# Tuning a nanobody against a plasmid stabilization protein

The target is the plasmid stabilization system protein from *Tistrella mobilis*: MYRHVYSPNARRQLTTLYGYIAEASGPERARGYLQRIDDFCGLLTTFPRLGRNRSDVMPGLRVAVFERRVTIAYRHDVDRLTVIDILYRGRNVEAYWRQPPPK

The starting nanobody, numbered sequentially along its chain, is: EVQLVESGGGQVETGGSLRLSCQASGSSLSNYLPAWFRQRPGKEREFVATIDSPGTYITYGSSVKGRFTISRDNAKSTVYLQMNSLKPEDTAVYYCYATRSGVHSWGQGTQVTVSS

The predicted pose of the binder on its target:
Amino acid sequence: MYRHVYSPNARRQLTTLYGYIAEASGPERARGYLQRIDDFCGLLTTFPRLGRNRSDVMPGLRVAVFERRVTIAYRHDVDRLTVIDILYRGRNVEAYWRQPPPK
Amino acid sequence: EVQLVESGGGQVETGGSLRLSCQASGSSLSNYLPAWFRQRPGKEREFVATIDSPGTYITYGSSVKGRFTISRDNAKSTVYLQMNSLKPEDTAVYYCYATRSGVHSWGQGTQVTVSS
Repeated sequence: MYRHVYSPNARRQLTTLYGYIAEASGPERARGYLQRIDDFCGLLTTFPRLGRNRSDVMPGLRVAVFERRVTIAYRHDVDRLTVIDILYRGRNVEAYWRQPPPK
Repeated sequence: EVQLVESGGGQVETGGSLRLSCQASGSSLSNYLPAWFRQRPGKEREFVATIDSPGTYITYGSSVKGRFTISRDNAKSTVYLQMNSLKPEDTAVYYCYATRSGVHSWGQGTQVTVSS
């Protein structure tokens, strides 16, 4: 069975995204949006090559864009996908990944 | 859990068209992210197309973009794949797929054969 998991950082990013959408459009829309992101990650687990190879940024990294608004960075092992980052709306993901990790 | 049944496969000449249907039962398809995959002879299963619940965001595999169109009818719990300008390399078993909350469901597949 194929599975996907979220890193601690990705889980925090999802929580932030939930809060943003819930404040703007209500909790039902926020839950729905996060559910669609989760389902898309399930599709990525089934076909990891849907995202572009970005091993130049981090070994084994792939990147897909959900609904032209959310960048999903992940690594795929044989039957498992680990979501590393979820970056919302217009963020310069190249600059973000080149920054030193926050303390 | 959702059960998926494909139909509409068959034999067609190069340049022809076919429309595949995938009927969902046991659960509403509106709650799932559906996709089409295919497996060509001697090859691994590959992604063809996916469509989100509102029908706004669609992604195609590069080999089929411009020739195939995915659509959905949530009231009928059905996903369609319109295949135009068919080529011999489109010969494959086509599989309907749907996922929700980490659950992955596959249909049994329908054969499409494109002759020269």

All structures and binding effects here are model predictions, and experiments might show something different.

## 1. What does L33H/T99K/R100S do across CDR1 and CDR3?

This candidate is expected to be a much weaker binder than the starting design, our baseline, and has no reliable pose. The binder's original Leu33 rests on target Asp39, Phe40 and Leu43, while its Arg100 lies against Gln35 and Asp39. Losing a hydrophobic contact could hurt, but the three replacements cannot be judged separately.

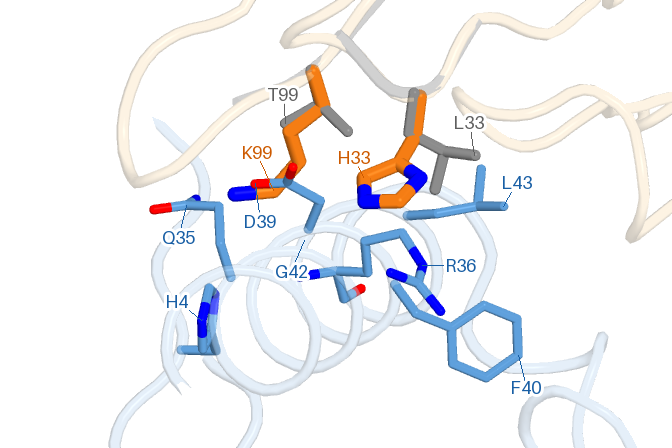
L33H/T99K overlaid on the baseline pose near target Asp39, Phe40 and Leu43, with old side chains gray, new ones orange and target residues blue. Here and below, any dashes link polar atoms that lie close in one sampled model; the text follows the consensus of the predictions, so the two can differ.

## 2. How does Y97H fare at the base of CDR3?

Expect a much weaker binder, with no dependable placement. Binder Tyr97 packs against target Leu43 and Thr46 and hydrogen-bonds to Thr46. Histidine's smaller, more polar ring probably cannot do both jobs.

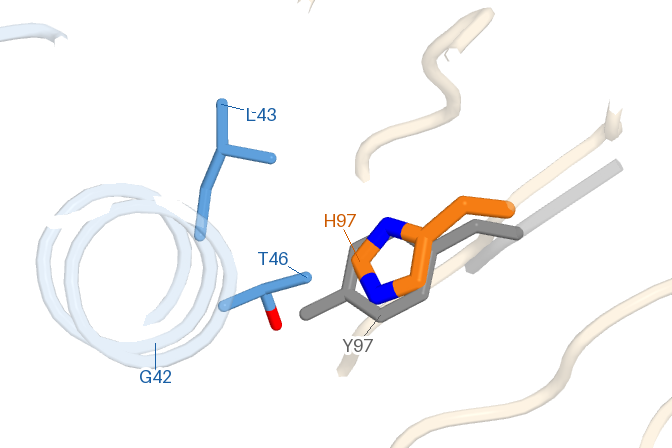
Y97H beside target Gly42, Leu43 and Thr46.

## 3. What follows from T59N/R100Y/S101T in CDR2 and CDR3?

A much weaker binder is expected, and its pose is uncertain. Binder Thr59 only grazes target Leu50, but Ser101 hydrogen-bonds to Gln35 and, through its own backbone, to Asp39. Disturbing Ser101 and neighboring Arg100 may unsettle CDR3, though neither effect is isolated.

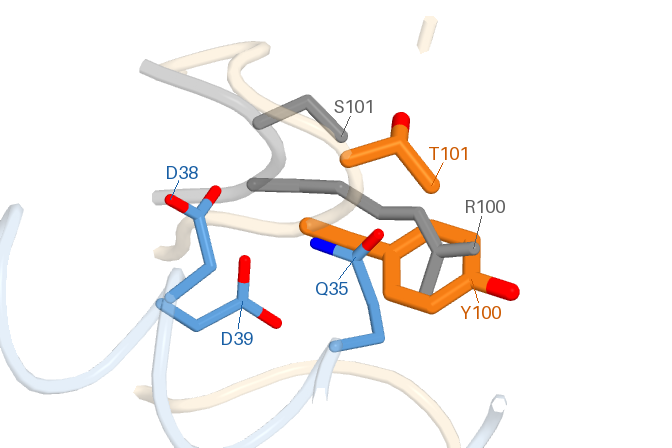
R100Y/S101T near target Gln35, Asp38 and Asp39.

## 4. What happens with Y97I?

The candidate is expected to be a much weaker binder and cannot be placed confidently. Isoleucine is hydrophobic, but lacks tyrosine's reach and the hydroxyl that can bond to target Thr46. Greasiness alone appears insufficient here.

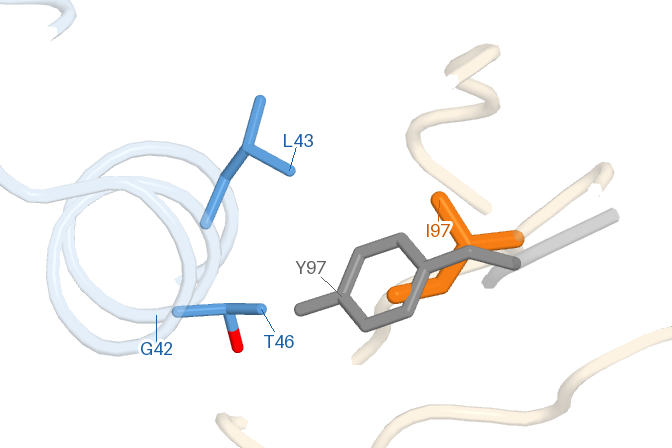
Y97I beside target Gly42, Leu43 and Thr46.

## 5. How does CDR3 take S101F?

This one is expected to be a weaker binder. Phe101 keeps the backbone hydrogen bond to target Asp39, but merely leans on Gln35, to which serine was hydrogen-bonded. The added packing apparently does not repay the lost polar link.

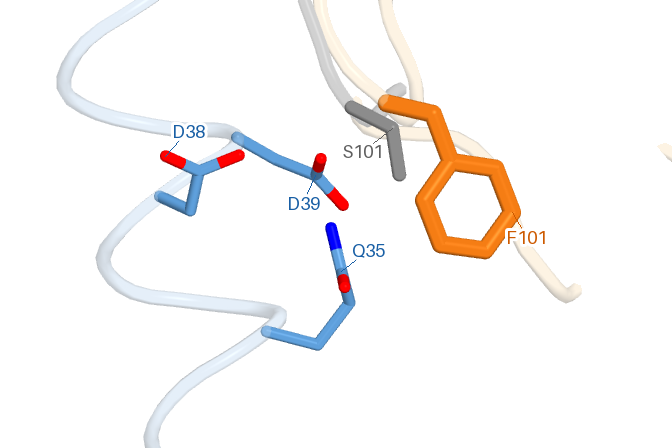
S101F near target Gln35, Asp38 and Asp39.

## 6. What does N31D mean for CDR1?

Predicted binding is essentially unchanged, so the baseline stays. Asparagine and aspartate both only brush target Asp39, probably too lightly for the new negative charge to matter.

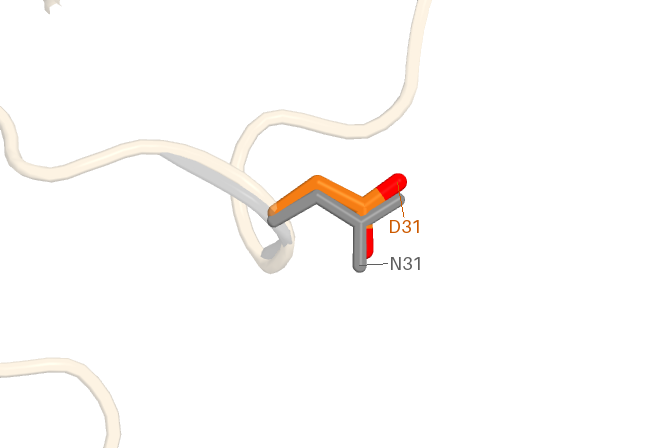
N31D, with no target residue near enough to draw.

## 7. What about L33M/T99S/R100Y?

The result is expected to be a much weaker binder, without a trustworthy pose. Methionine is hydrophobic but more flexible than the leucine that fits against target Phe40 and Leu43. The candidate also trades Arg100's positive charge near target Asp39 for a ring, so the cause remains open.

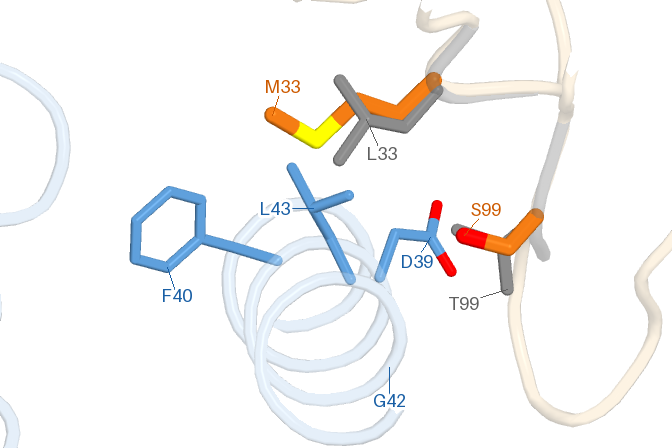
L33M/T99S overlaid on the baseline pose near target Asp39, Phe40 and Leu43.

## 8. Where does S53G/T99I/H104R lead in CDR2 and CDR3?

It is expected to be a stronger binder, and all three replacements enter the baseline. Binder Ile99 settles onto target Asp39 and Gly42, which threonine hardly reached. Arg104 keeps histidine's hydrogen bond to target Thr46 and bonds to the backbone of Gly42 instead of Tyr2.

Binder position 53 has no lasting contact either way, while framework Glu46 now meets target Phe47. Closer CDR3 contact along the target helix plausibly helps, but no single replacement can claim the gain.

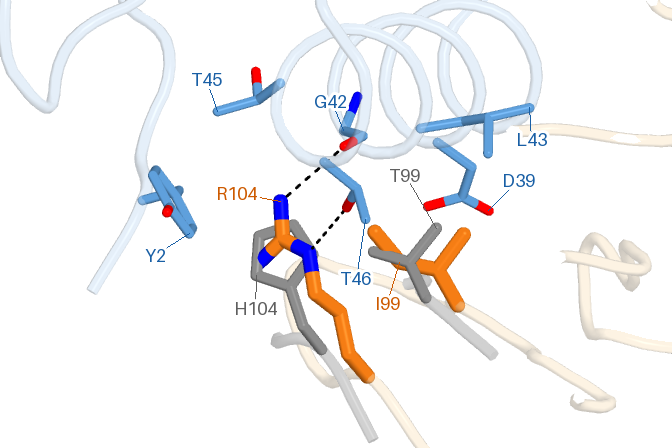
T99I/H104R near target Tyr2, Asp39, Gly42 and Thr46.

## 9. What does R100N do on its own?

The candidate is expected to be a weaker binder than the new baseline. Binder Arg100 lies along target Gln35, whereas the shorter asparagine only skims Asp39. Both length and positive charge near that acidic residue may matter.

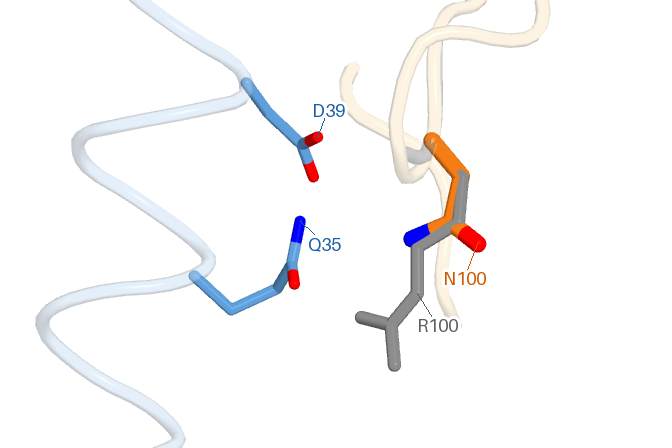
R100N near target Gln35 and Asp39.

## 10. How does Y57L play out in CDR2?

It is expected to bind about as well as the baseline and is not kept. Binder Tyr57 rests on target Glu67 and Arg68, while leucine covers Phe40, Phe66 and Glu67. Binder Asp52 also gains a salt bridge to target Arg36, and binder Thr56 a hydrogen bond to Glu67. These new contacts bring no net gain, for reasons that are unclear.

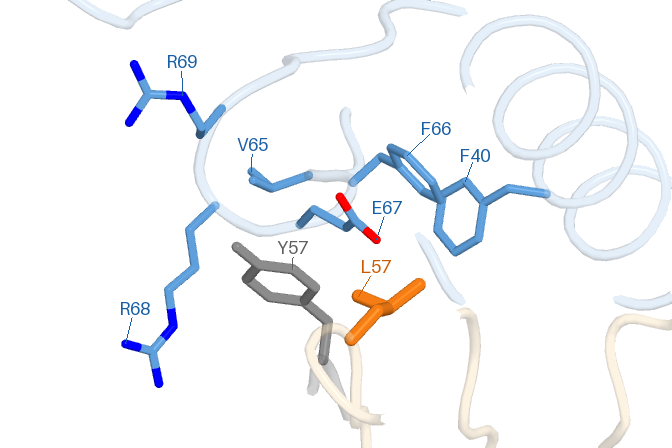
Y57L near target Phe40, Phe66, Glu67 and Arg68.

## 11. What comes of P54S/Y97E/R100L?

A much weaker binder is expected, with no convincing pose. Binder Pro54 makes only glancing contact with target Arg36, but the other replacements alter positions already shown to be sensitive. A glutamate at 97 seems ill suited to hydrophobic target Leu43, though its share of the loss is unknown.

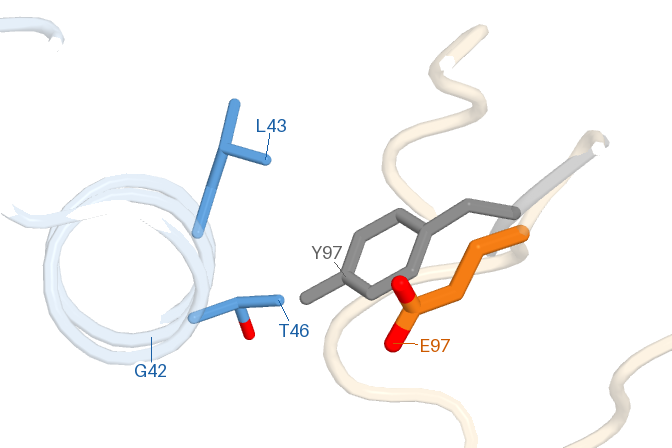
Y97E overlaid on the baseline pose beside target Leu43 and Thr46.

## 12. What is the effect of R100P?

This candidate is expected to be a much weaker binder, and its placement is unresolved. Like asparagine, proline lacks the length and charge that arginine offers near target Gln35. It also constrains the backbone, which may distort CDR3 and explain the larger loss.

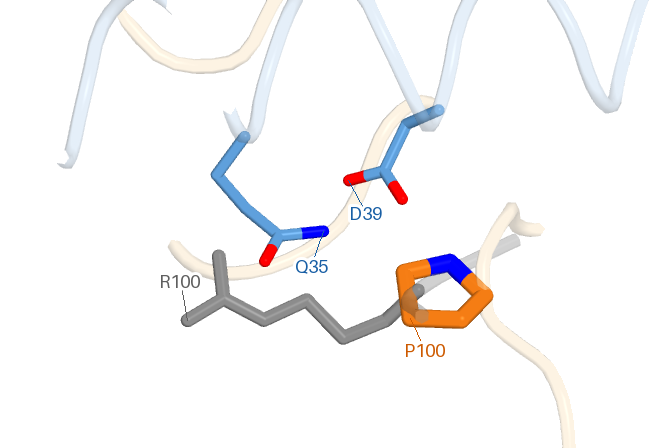
R100P overlaid on the baseline pose near target Gln35 and Asp39.

## 13. How do G53P/S101R/R104H act together?

They are expected to make a much weaker binder. Pro53 gains contact with target Arg36, but Arg101 loses serine's hydrogen bond to Gln35, and binder Arg100 slips off that same residue. His104 still bonds to target Thr46 but no longer to the Gly42 backbone. A loosened CDR3 is a plausible cause, though the replacements are not separated.

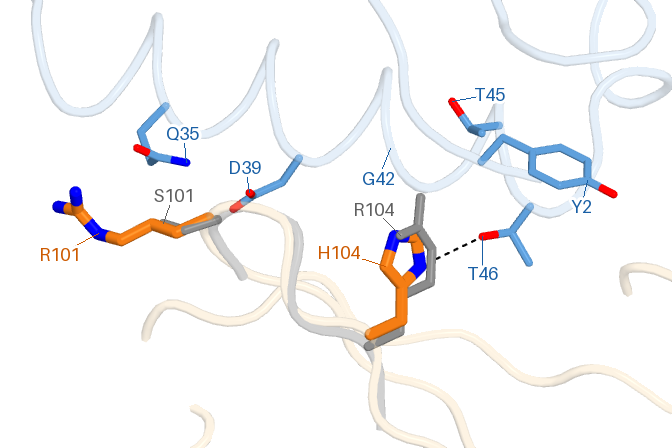
S101R/R104H near target Gln35, Asp39, Gly42 and Thr46.

## 14. What does Y57K bring?

Binding is expected to stay about level, and tyrosine is retained. Lys57 touches target Glu67 without forming a salt bridge and gives up Arg68. Binder Asp52 moves against Glu67, and binder Arg100 leaves Gln35. With leucine also tolerated, position 57 looks permissive.

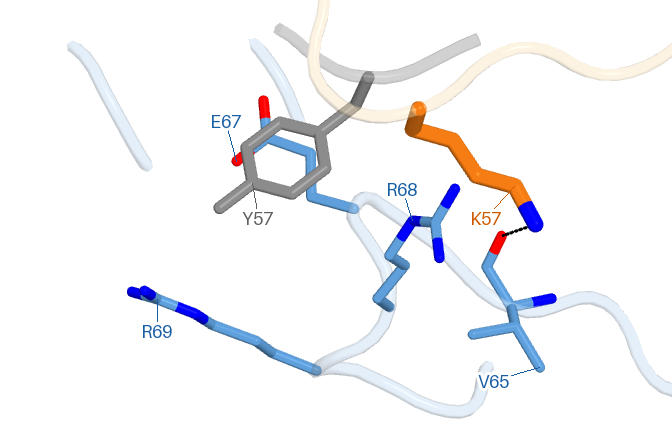
Y57K near target Glu67 and Arg68.

## 15. How does T59Y work out in CDR2?

This is expected to be a comparable binder, so it is not carried forward. Where threonine scarcely met target Leu50, tyrosine packs on Phe40 and hydrogen-bonds to the backbones of Val65 and Glu67. The contacts look attractive and do not explain the flat result.

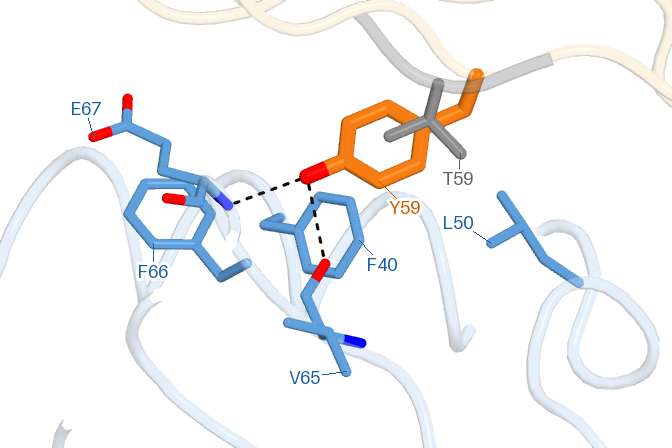
T59Y near target Phe40, Leu50, Val65 and Glu67.

## 16. What happens under Y57T/R100L/S101T?

The combination is expected to be a much weaker binder. Thr57 stays on target Glu67 and bonds to the Arg68 backbone, but Leu100 leaves Gln35. Thr101 only packs on Gln35 despite having a hydroxyl.

Elsewhere, binder Asn31, Asp52 and Gly102 gain contacts, while binder Leu33 loses target Asp39 and binder Glu46 loses target Phe47. The earlier single replacements make positions 100 and 101 the likelier causes.

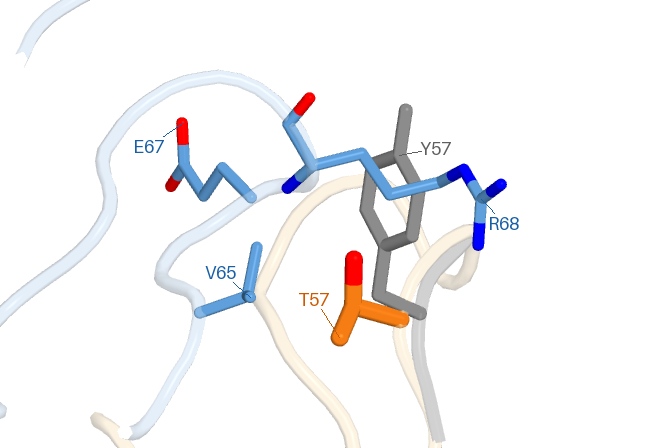
Y57T near target Val65, Glu67 and Arg68, with the old binder overlaid on the new pose.

## 17. What does D52S do in CDR2?

The candidate is expected to be a stronger binder and becomes the baseline. Binder Asp52 holds a negative charge close to the equally negative target Glu67. Serine hydrogen-bonds to that glutamate instead, and the backbone of binder Gly53 joins in. Exchanging repulsion for hydrogen bonding likely accounts for the gain.

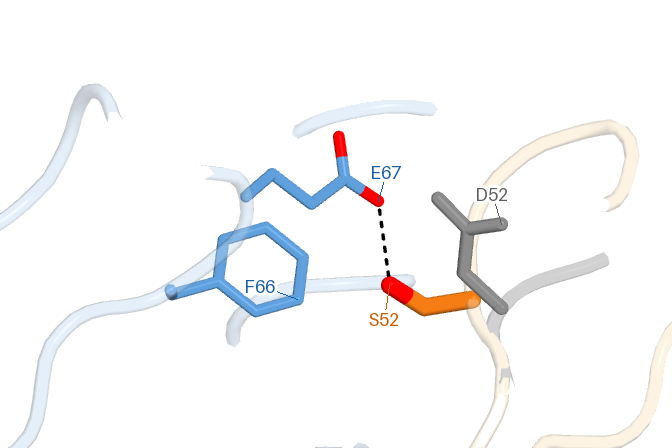
D52S beside target Phe66 and Glu67.

## 18. How does Y97R fare?

It is expected to be a much weaker binder, with no credible pose. Arginine has length and can donate hydrogen bonds, but would bring a charge against target Leu43. Together with histidine, isoleucine and glutamate, it suggests that this site needs tyrosine's pairing of a broad ring with a hydroxyl.

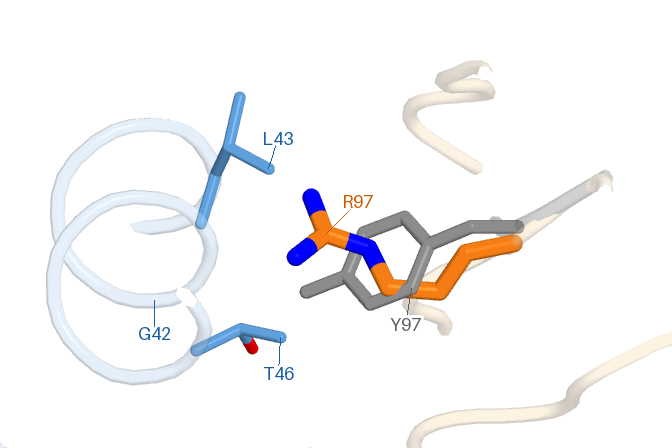
Y97R overlaid on the baseline pose beside target Leu43 and Thr46.

## What the target asks of a binder

The best design carries D52S/S53G/T99I/H104R and is expected to be a much stronger binder than the start, with a confidently modelled interface: EVQLVESGGGQVETGGSLRLSCQASGSSLSNYLPAWFRQRPGKEREFVATISGPGTYITYGSSVKGRFTISRDNAKSTVYLQMNSLKPEDTAVYYCYAIRSGVRSWGQGTQVTVSS

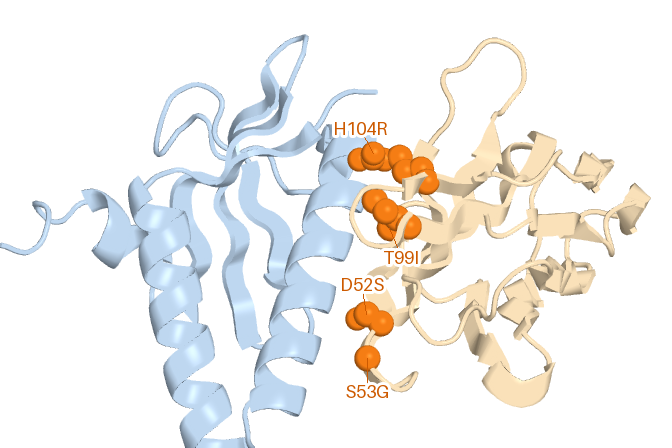
The final complex, with the target pale blue, the binder pale orange and side chains that differ from the start as orange spheres.

The predictions favor hydrophobic and aromatic cover over target Phe40, Leu43, Thr46, Phe47 and Leu50. The binder supplies it through Leu33, Tyr97 and framework Phe37, Phe47 and Trp106. Of these, only Tyr97 is tested alone, and it tolerates none of the alternatives tried.

Along the same helix, the models favor a long, positive Arg100 and a small, hydrogen-bonding Ser101 at target Gln35 and Asp39. Hydrophobic Ile99 and hydrogen-bonding Arg104 near target Gly42 are supported as a package with Gly53. Facing target Glu67, a small neutral donor such as Ser52 is preferred.

Binder positions 31, 57 and 59 accept the single replacements tried without predicted gain. The predictions argue against replacing Tyr97, shortening or stiffening position 100, adding bulk at 101, and leaving an acidic side chain at 52 beside target Glu67.